The target is the Hpt domain protein from Methyloligella.

Target sequence: MPTPSDSVRRAEAAVEALSPSFRAWLGEEVQALVEACRAAETEDFSIESRQGIYLSAHTLKGQASTLGQPQIAKLAASLCRLLGHWRPSEDYRELAAEHVAAIDGVYRRNDPEIANRLAYALVQEMNRRTDALLDAPAESE

Starting binder sequence: PSEEELDELIDELVELVKEARDKGNPAIKAYVFLRLFKAGFMPDDEDQERLVEAVENQDEEALEKVLREMVERRNQ

Predicted structure:
Amino acid sequence: MPTPSDSVRRAEAAVEALSPSFRAWLGEEVQALVEACRAAETEDFSIESRQGIYLSAHTLKGQASTLGQPQIAKLAASLCRLLGHWRPSEDYRELAAEHVAAIDGVYRRNDPEIANRLAYALVQEMNRRTDALLDAPAESE
Amino acid sequence: PSEEELDELIDELVELVKEARDKGNPAIKAYVFLRLFKAGFMPDDEDQERLVEAVENQDEEALEKVLREMVERRNQ
């Protein structure tokens, strides 16, 4: 009889996601993202400063779901999309900062049920606004 | 942010909720919380529940009350 390795892997991930060490590690990455965004604001989102944001966002995109925060992973994926199709404008800078604020805000929720109610709305809105910017004409004159 | 800037933020959010045409529109809720987060307001779980309920019910009086209580706690 084949072992249900998917069920075992999911159970092990759920146990690890409840670990205080995993929450602390996730928090360090969220803080790095916040600091990278703050730095980018002082440099008007230069290419180098955007790469700092992307590094943290990419890590969260790849790891936050496994660490028990799938909505943070979705927000980070949206931020990675925005950064990957960057067009310099105040709208892009503001939306990037909003993604970072949303990730930080969701991370700071203590009750998972409360976190999910807010996080779902934020994911939908960040995806919607990112889609709108990426589909828009480059610039109106 | 100055107290005048915080008053303007509160007035903006209250007016937005008052004018919203669709109570269940998650975009309104997301906007309120994004503006708060960017202003440095990180509501605790209780404040979040009160804010969410006020937005979903278009209860601008409850919304303003929670927001002003949060500003008062920040100033202490």
């Amino acid at each position: 009889m084949p072992t249900p390795s998917d069920s075992v892997r999911r159970a092990e991930a759920a146990v690890e996601a409840l670990s205080p060490s995993f929450r602390a590690w996730l928090g360090e990455e969220v803080q790095a993202l916040v600091e990278a965004c703050r730095a980018a604001e002082t440099e008007d989102f230069s290419i180098e400063s955007r790469q700092g944001i992307y590094l943290s966002a990419h890590t969260l995109k790849g790891q936050a779901s496994t660490l028990g925060q799938p909505q943070i992973a979705k927000l980070a994926a949206s931020l990675c999309r925005l950064l990957g199709h960057w067009r310099p404008s105040e709208d892009y800078r503001e939306l990037a900062a909003e993604h970072v604020a949303a990730i930080d805000g969701v991370y700071r929720r203590n009750d998972p049920e409360i976190a999910n109610r807010l996080a779902y709305a934020l994911v939908q809105e960040m995806n919607r606004r990112t889609d709108a910017l990426l589909d828009a004409p480059a610039e109106s004159e | 942010p100055s107290e005048e800037e915080l008053d303007e933020l509160i007035d903006e959010l209250v007016e937005l909720v008052k004018e919203a045409r669709d109570k269940g529109n998650p975009a309104i809720k997301a906007y309120v919380f994004l503006r708060l987060f960017k202003a440095g307001f990180m509501p605790d779980d209780e404040d979040q529940e009160r804010l969410v309920e006020a937005v979903e019910n278009q209860d601008e009086e409850a919304l303003e009350k929670v927001l002003r209580e949060m500003v008062e706690r920040r100033n202490q």

All structures and binding effects here are model predictions, not experimental measurements.

## Trial 1: position 37

The binder's F37, in helix 2, rests against the target's A101, G105 and L118. What happens with F to E at position 37?

The variant is predicted to bind more weakly, and the starting design remains the reference. No reliable bound structure emerges. Glutamate probably suits this small, largely nonpolar patch poorly because it replaces an aromatic face with a charge that prefers water.

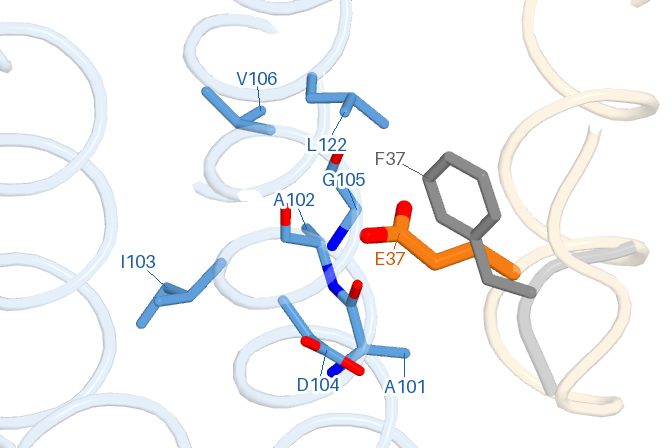
F to E at position 37, overlaid on the earlier pose near target A101, G105 and L122, with the old side chain gray, the new one orange and target residues blue. Here and below, any dashes link polar atoms that lie close in one sampled model; a bond that most other predictions lack is treated as absent in the text.

## Trial 2: position 52

In binder helix 3, V52 only grazes the target's R117. Does S in place of V at position 52 matter?

Predicted affinity rises, and this design becomes the reference. S52 makes no consistent target contact, and the binder's E56 loses its salt bridge to R117, so the contacts do not explain the gain.

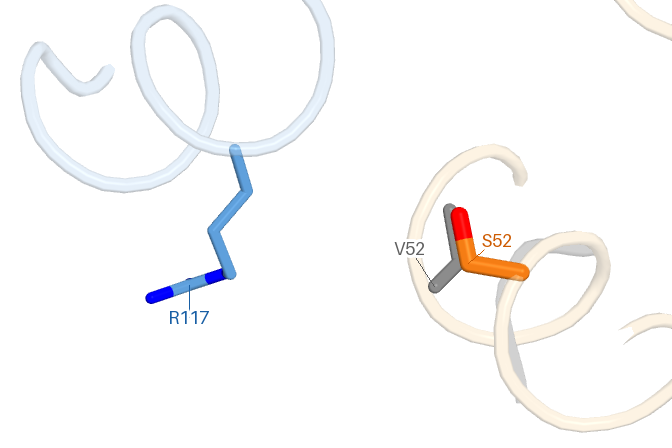
V to S at position 52, beside target R117.

## Trial 3: position 37

Binder F37 still lies on the target's A101, G105 and L118. How does F to Y at position 37, which adds only a hydroxyl, fare?

It is predicted to impair binding severely, and phenylalanine stays. The model cannot place the variant with confidence. In this design, the hydroxyl may lack room or a hydrogen-bonding partner.

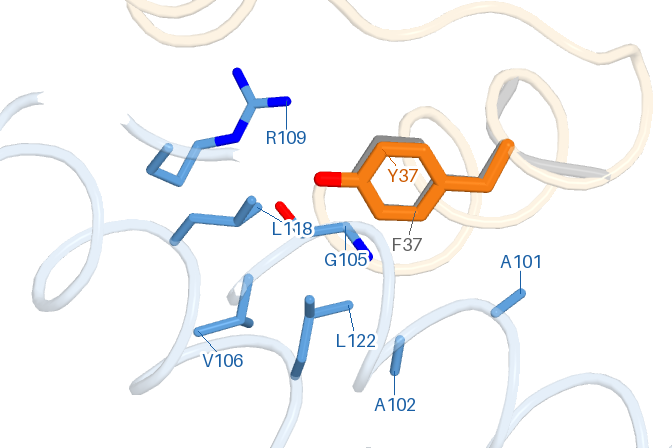
F to Y at position 37, overlaid on the earlier pose near target A101, G105 and L118.

## Trial 4: position 34

From binder helix 2, L34 packs against the target's E98, A102 and L122. What comes of L to I at position 34?

Predicted affinity falls sharply, no dependable pose is found, and the edit is dropped. Isoleucine is just as hydrophobic but branches closer to the backbone, which suggests that shape matters here.

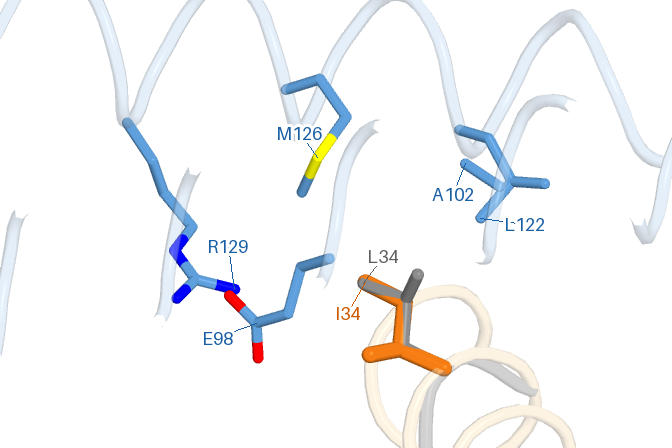
L to I at position 34, overlaid on the earlier pose near target E98, A102 and L122.

## Trial 5: position 34

The same binder leucine touches target E98, A102 and L122. What does L to H at position 34 do?

The edit is predicted to destabilize the complex greatly, leaving its arrangement uncertain, so L34 stays. A flat, polar ring is probably a poor substitute for leucine's branched hydrocarbon tip.

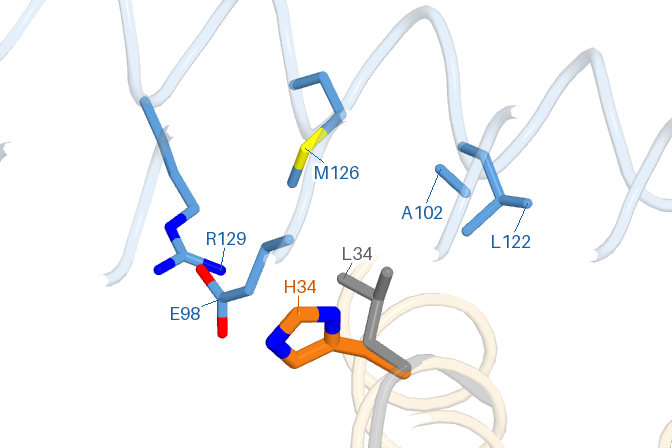
L to H at position 34, overlaid on the earlier pose near target E98, A102 and L122.

## Trial 6: positions 17 and 42

Binder V17, in helix 1, has no lasting target contact, while the loop residue M42 lies against the target's D104 and R108. What follows from V to I at position 17 together with M to P at position 42?

The pair is predicted to bind much more weakly, with no reliable pose, and neither edit is kept. Proline could cost methionine's reach and constrain the loop, or isoleucine could disturb the binder's own packing; this trial cannot separate them.

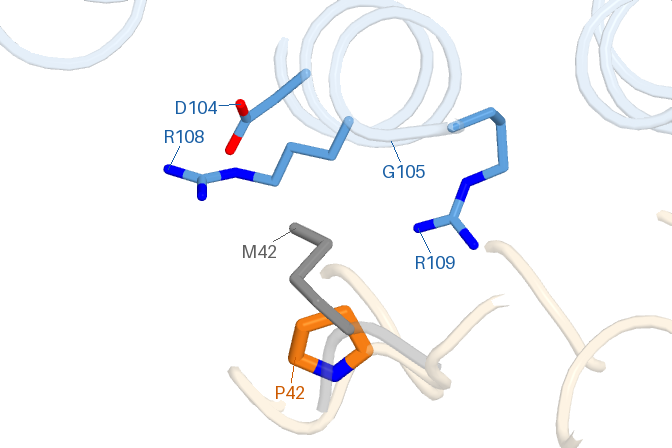
M to P at position 42, overlaid on the earlier pose near target D104 and R108.

## Trial 7: position 29

K29, in binder helix 2, brushes the target's R117 and A121. How does the complex respond to K to I at position 29?

The edit is predicted to improve binding and joins the reference. I29 now packs against A121. A nonpolar side chain likely covers that alanine better, and removing a positive charge near R117 may also help.

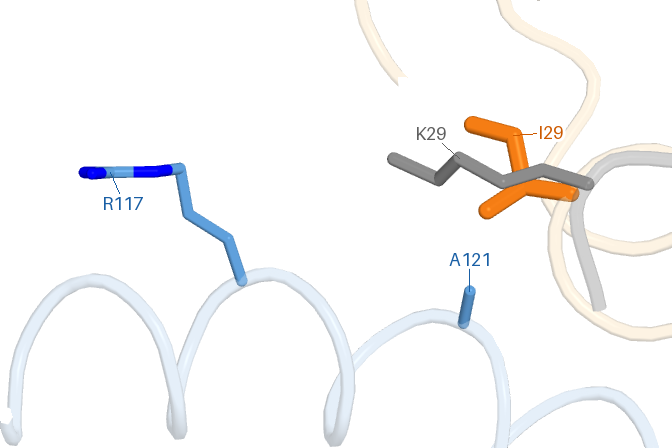
K to I at position 29, with target R117 and A121.

## Trial 8: positions 33 and 48

Binder F33, in helix 2, sits on the target's L118. Binder Q48, in helix 3, packs against target I114 and L118 and hydrogen-bonds to R109 and the I114 backbone. What is the effect of F to N at position 33 with Q to R at position 48?

Predicted affinity drops steeply, and the reference stands. The variant has no trustworthy pose. Asparagine may leave L118 poorly covered, and arginine may be repelled by R109, but either edit or both could be responsible.

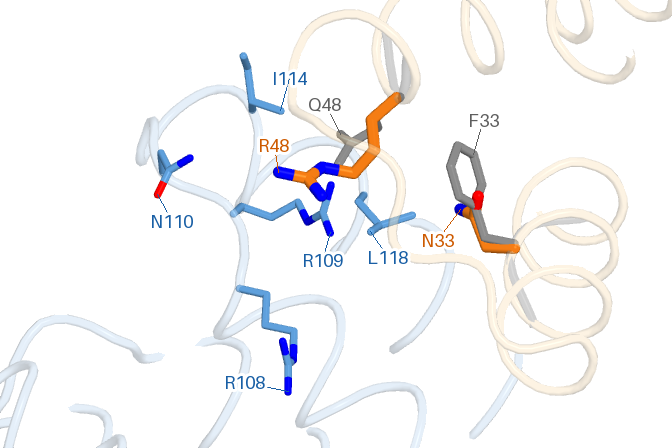
Q to R at position 48 and F to N at position 33, overlaid on the earlier pose near target R109, I114 and L118.

## Trial 9: position 43

The binder's loop residue P43 hydrogen-bonds through its backbone to the target's R109. What happens with P to Y at position 43?

This variant is predicted to bind far more weakly and is set aside, with no confidently modelled complex. Proline's ring restricts the backbone, so it may hold the loop in a shape that suits the target.

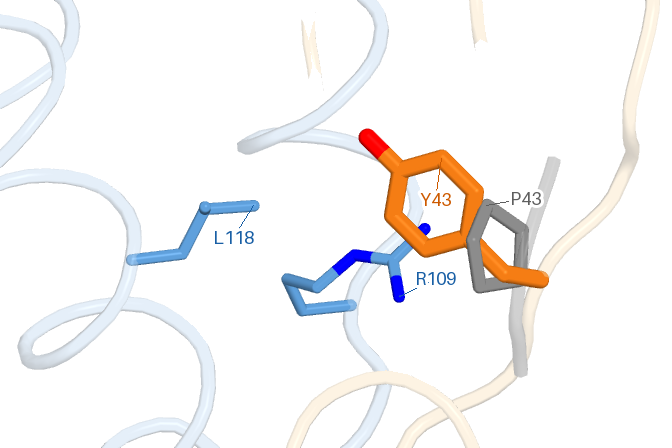
P to Y at position 43, overlaid on the earlier pose near target R109 and L118.

## Trial 10: position 26

In binder helix 2, P26 packs against the target's A121. Where does P to G at position 26 lead?

It is predicted to stabilize the complex substantially, giving a new reference. G26 hardly reaches A121, but other contacts shift. Binder F33 gains target G105 and L122, and binder D45 forms a salt bridge with R109. Meanwhile, the binder's L34 loses A102, F37 loses G105, and Q48 loses its hydrogen bond to the I114 backbone. Removing the proline ring plausibly lets helix 2 settle differently on the target.

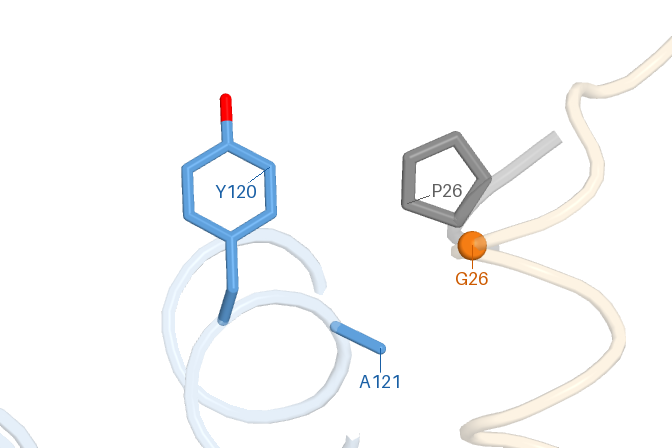
P to G at position 26, with target Y120 and A121.

## Trial 11: positions 37 and 48

Binder F37 now packs only on target A101, and binder Q48 on I114 and L118. What results from F to Y at position 37 combined with Q to F at position 48?

The design is predicted to bind more tightly, and both edits carry forward. Y37 keeps A101 and adds packing and a hydrogen bond with the target's D104. F48 lies on I114 and L118, a hydrophobic pair that should suit an aromatic ring.

Neither edit can take the credit alone. The same tyrosine was strongly disfavored in trial 3, so the intervening edits or its pairing with F48 may change how it fits.

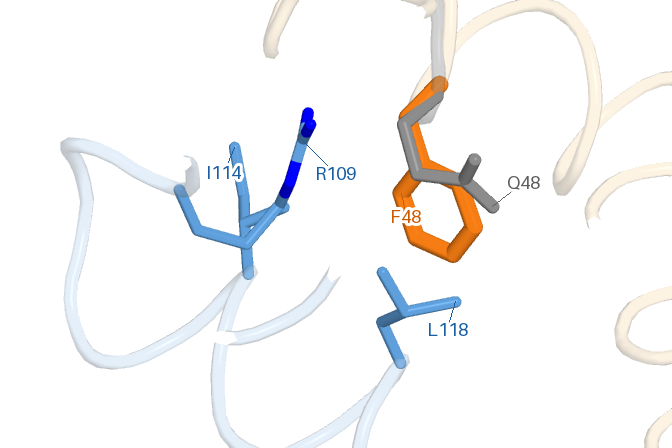
Q to F at position 48, with target R109, I114 and L118.

## Trial 12: position 43

Binder P43 retains its backbone hydrogen bond to target R109. How does P to I at position 43 compare?

Predicted affinity falls, so proline stays. I43 preserves the hydrogen bond, but binder M42 loses contact with target G105, and binder D45 stops packing on N110. These neighboring losses fit the idea that proline shapes the loop.

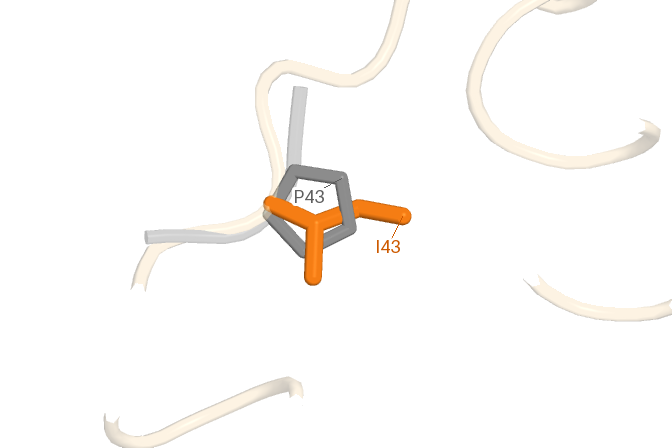
P to I at position 43, with no target residue close enough to be drawn.

## Trial 13: position 45

In binder helix 3, D45 forms a salt bridge with target R109, hydrogen-bonds to the backbone of N110 and D111, and packs on N110 and I114. What does D to Y at position 45 bring?

It is predicted to impair binding heavily and is not kept. Y45 merely packs on D111. Binder E49 also loses target I114, although binder E56 regains its salt bridge to R117. A small carboxylate can pair with arginine and accept backbone hydrogen bonds at once, which a bulky, neutral ring probably cannot match.

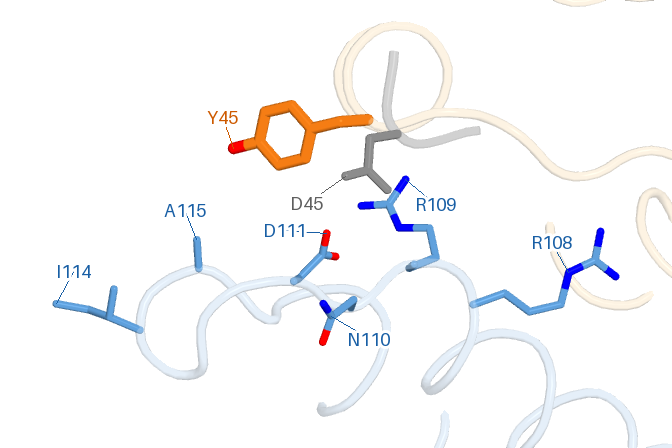
D to Y at position 45, with target R109, N110, D111 and I114.

## Trial 14: position 43

Binder P43 meets target R109 through its backbone. What about a small polar residue, with P to S at position 43?

The edit is predicted to destabilize the complex, and the reference is unchanged. S43 keeps the hydrogen bond, so the contacts offer no explanation. Since even a small replacement is disfavored, lost rigidity seems a likelier cause than crowding.

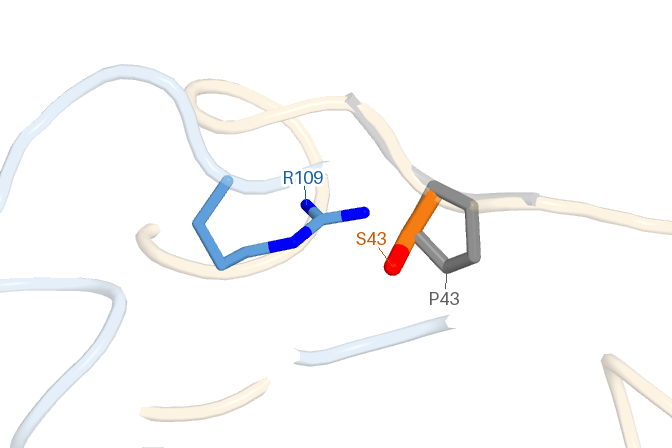
P to S at position 43, beside target R109.

## Trial 15: position 48

Binder F48 covers the target's I114 and L118. How does F to K at position 48 turn out?

The variant is predicted to bind much more weakly, without a dependable pose, and F48 remains. Lysine likely covers these hydrophobic residues less well while bringing a positive charge near the target's R109.

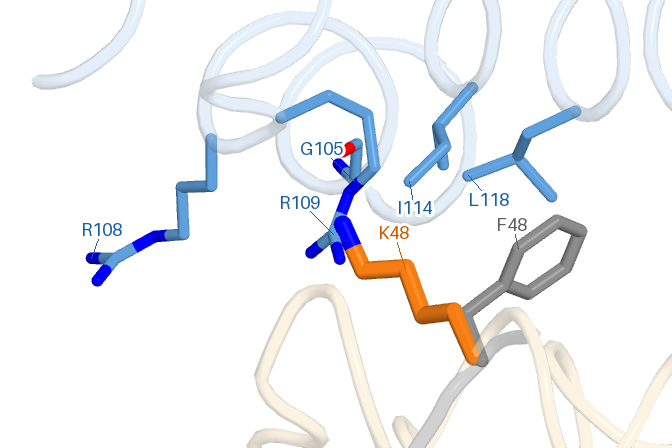
F to K at position 48, overlaid on the earlier pose near target R109, I114 and L118.

## Trial 16: position 43

The reference has changed since trial 9, though binder P43 still bonds to target R109. What does P to Y at position 43 do in this setting?

Predicted affinity again falls sharply, and the edit is discarded. This time a pose is modelled: Y43 keeps the backbone hydrogen bond, while binder M42 loses target G105. That small change hardly explains so large an effect, but an altered loop shape would fit every replacement tried here.

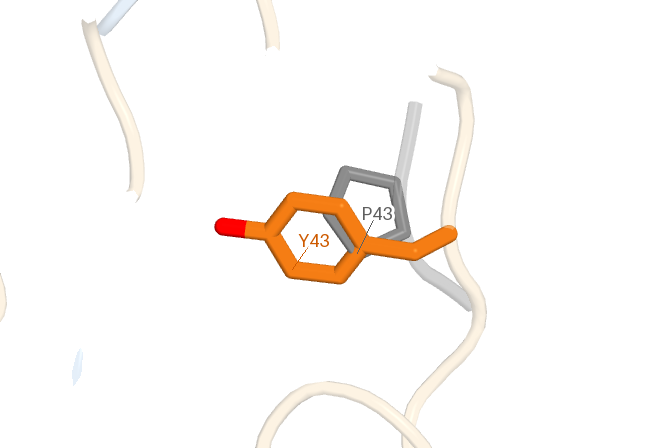
P to Y at position 43, with no target residue near enough to be shown.

## Trial 17: position 34

Binder L34 now rests on the target's E98 and L122. What is the result of L to A at position 34?

The edit is predicted to destabilize the complex severely, no reliable pose emerges, and leucine stays. Alanine is probably too short to fill the space. Together with isoleucine and histidine, it suggests a site that needs leucine's size, shape and nonpolar character.

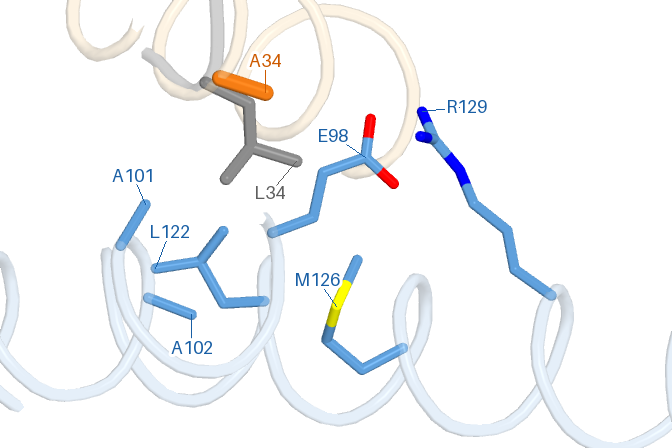
L to A at position 34, overlaid on the earlier pose near target E98, A102 and L122.

## What the predictions favor

The best design is the reference from trial 11, carrying G26, I29, Y37, F48 and S52. It is predicted to bind far more tightly than the starting design, and its interface is modelled with confidence.

Final binder sequence: PSEEELDELIDELVELVKEARDKGNGAIIAYVFLRLYKAGFMPDDEDFERLSEAVENQDEEALEKVLREMVERRNQ

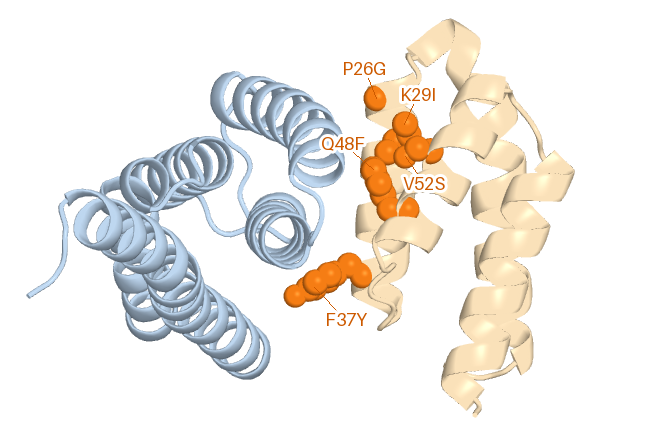
The whole final complex, with the target pale blue, the binder pale orange and the side chains that differ from the start as orange spheres.

The predictions favor a largely nonpolar face on binder helix 2. A30 lies against the target's A121, L122 and E125, F33 against G105, L118 and L122, and L34 against E98 and L122. Near target A121, glycine is preferred to proline at binder position 26, and isoleucine to lysine at 29. Binder positions 37 and 48 favor aromatic rings, with Y37 reaching target D104 and F48 covering I114 and L118, though these two are supported as a pair and the tyrosine depends on context.

Around the target's R109 loop, the predictions favor a constrained backbone and precise polar contacts. Binder M42 packs on target D104, G105 and R108, P43 offers its backbone to R109, and D45 engages both R109 and the backbone of N110 and D111. Binder E49 adds packing on target I114 and a salt bridge to R117, while serine is preferred to valine at binder position 52 for no evident reason.

The binder edits to avoid, by these predictions, are glutamate at 37, a positive charge at 48, a bulky ring at 45, and replacement of L34 or P43.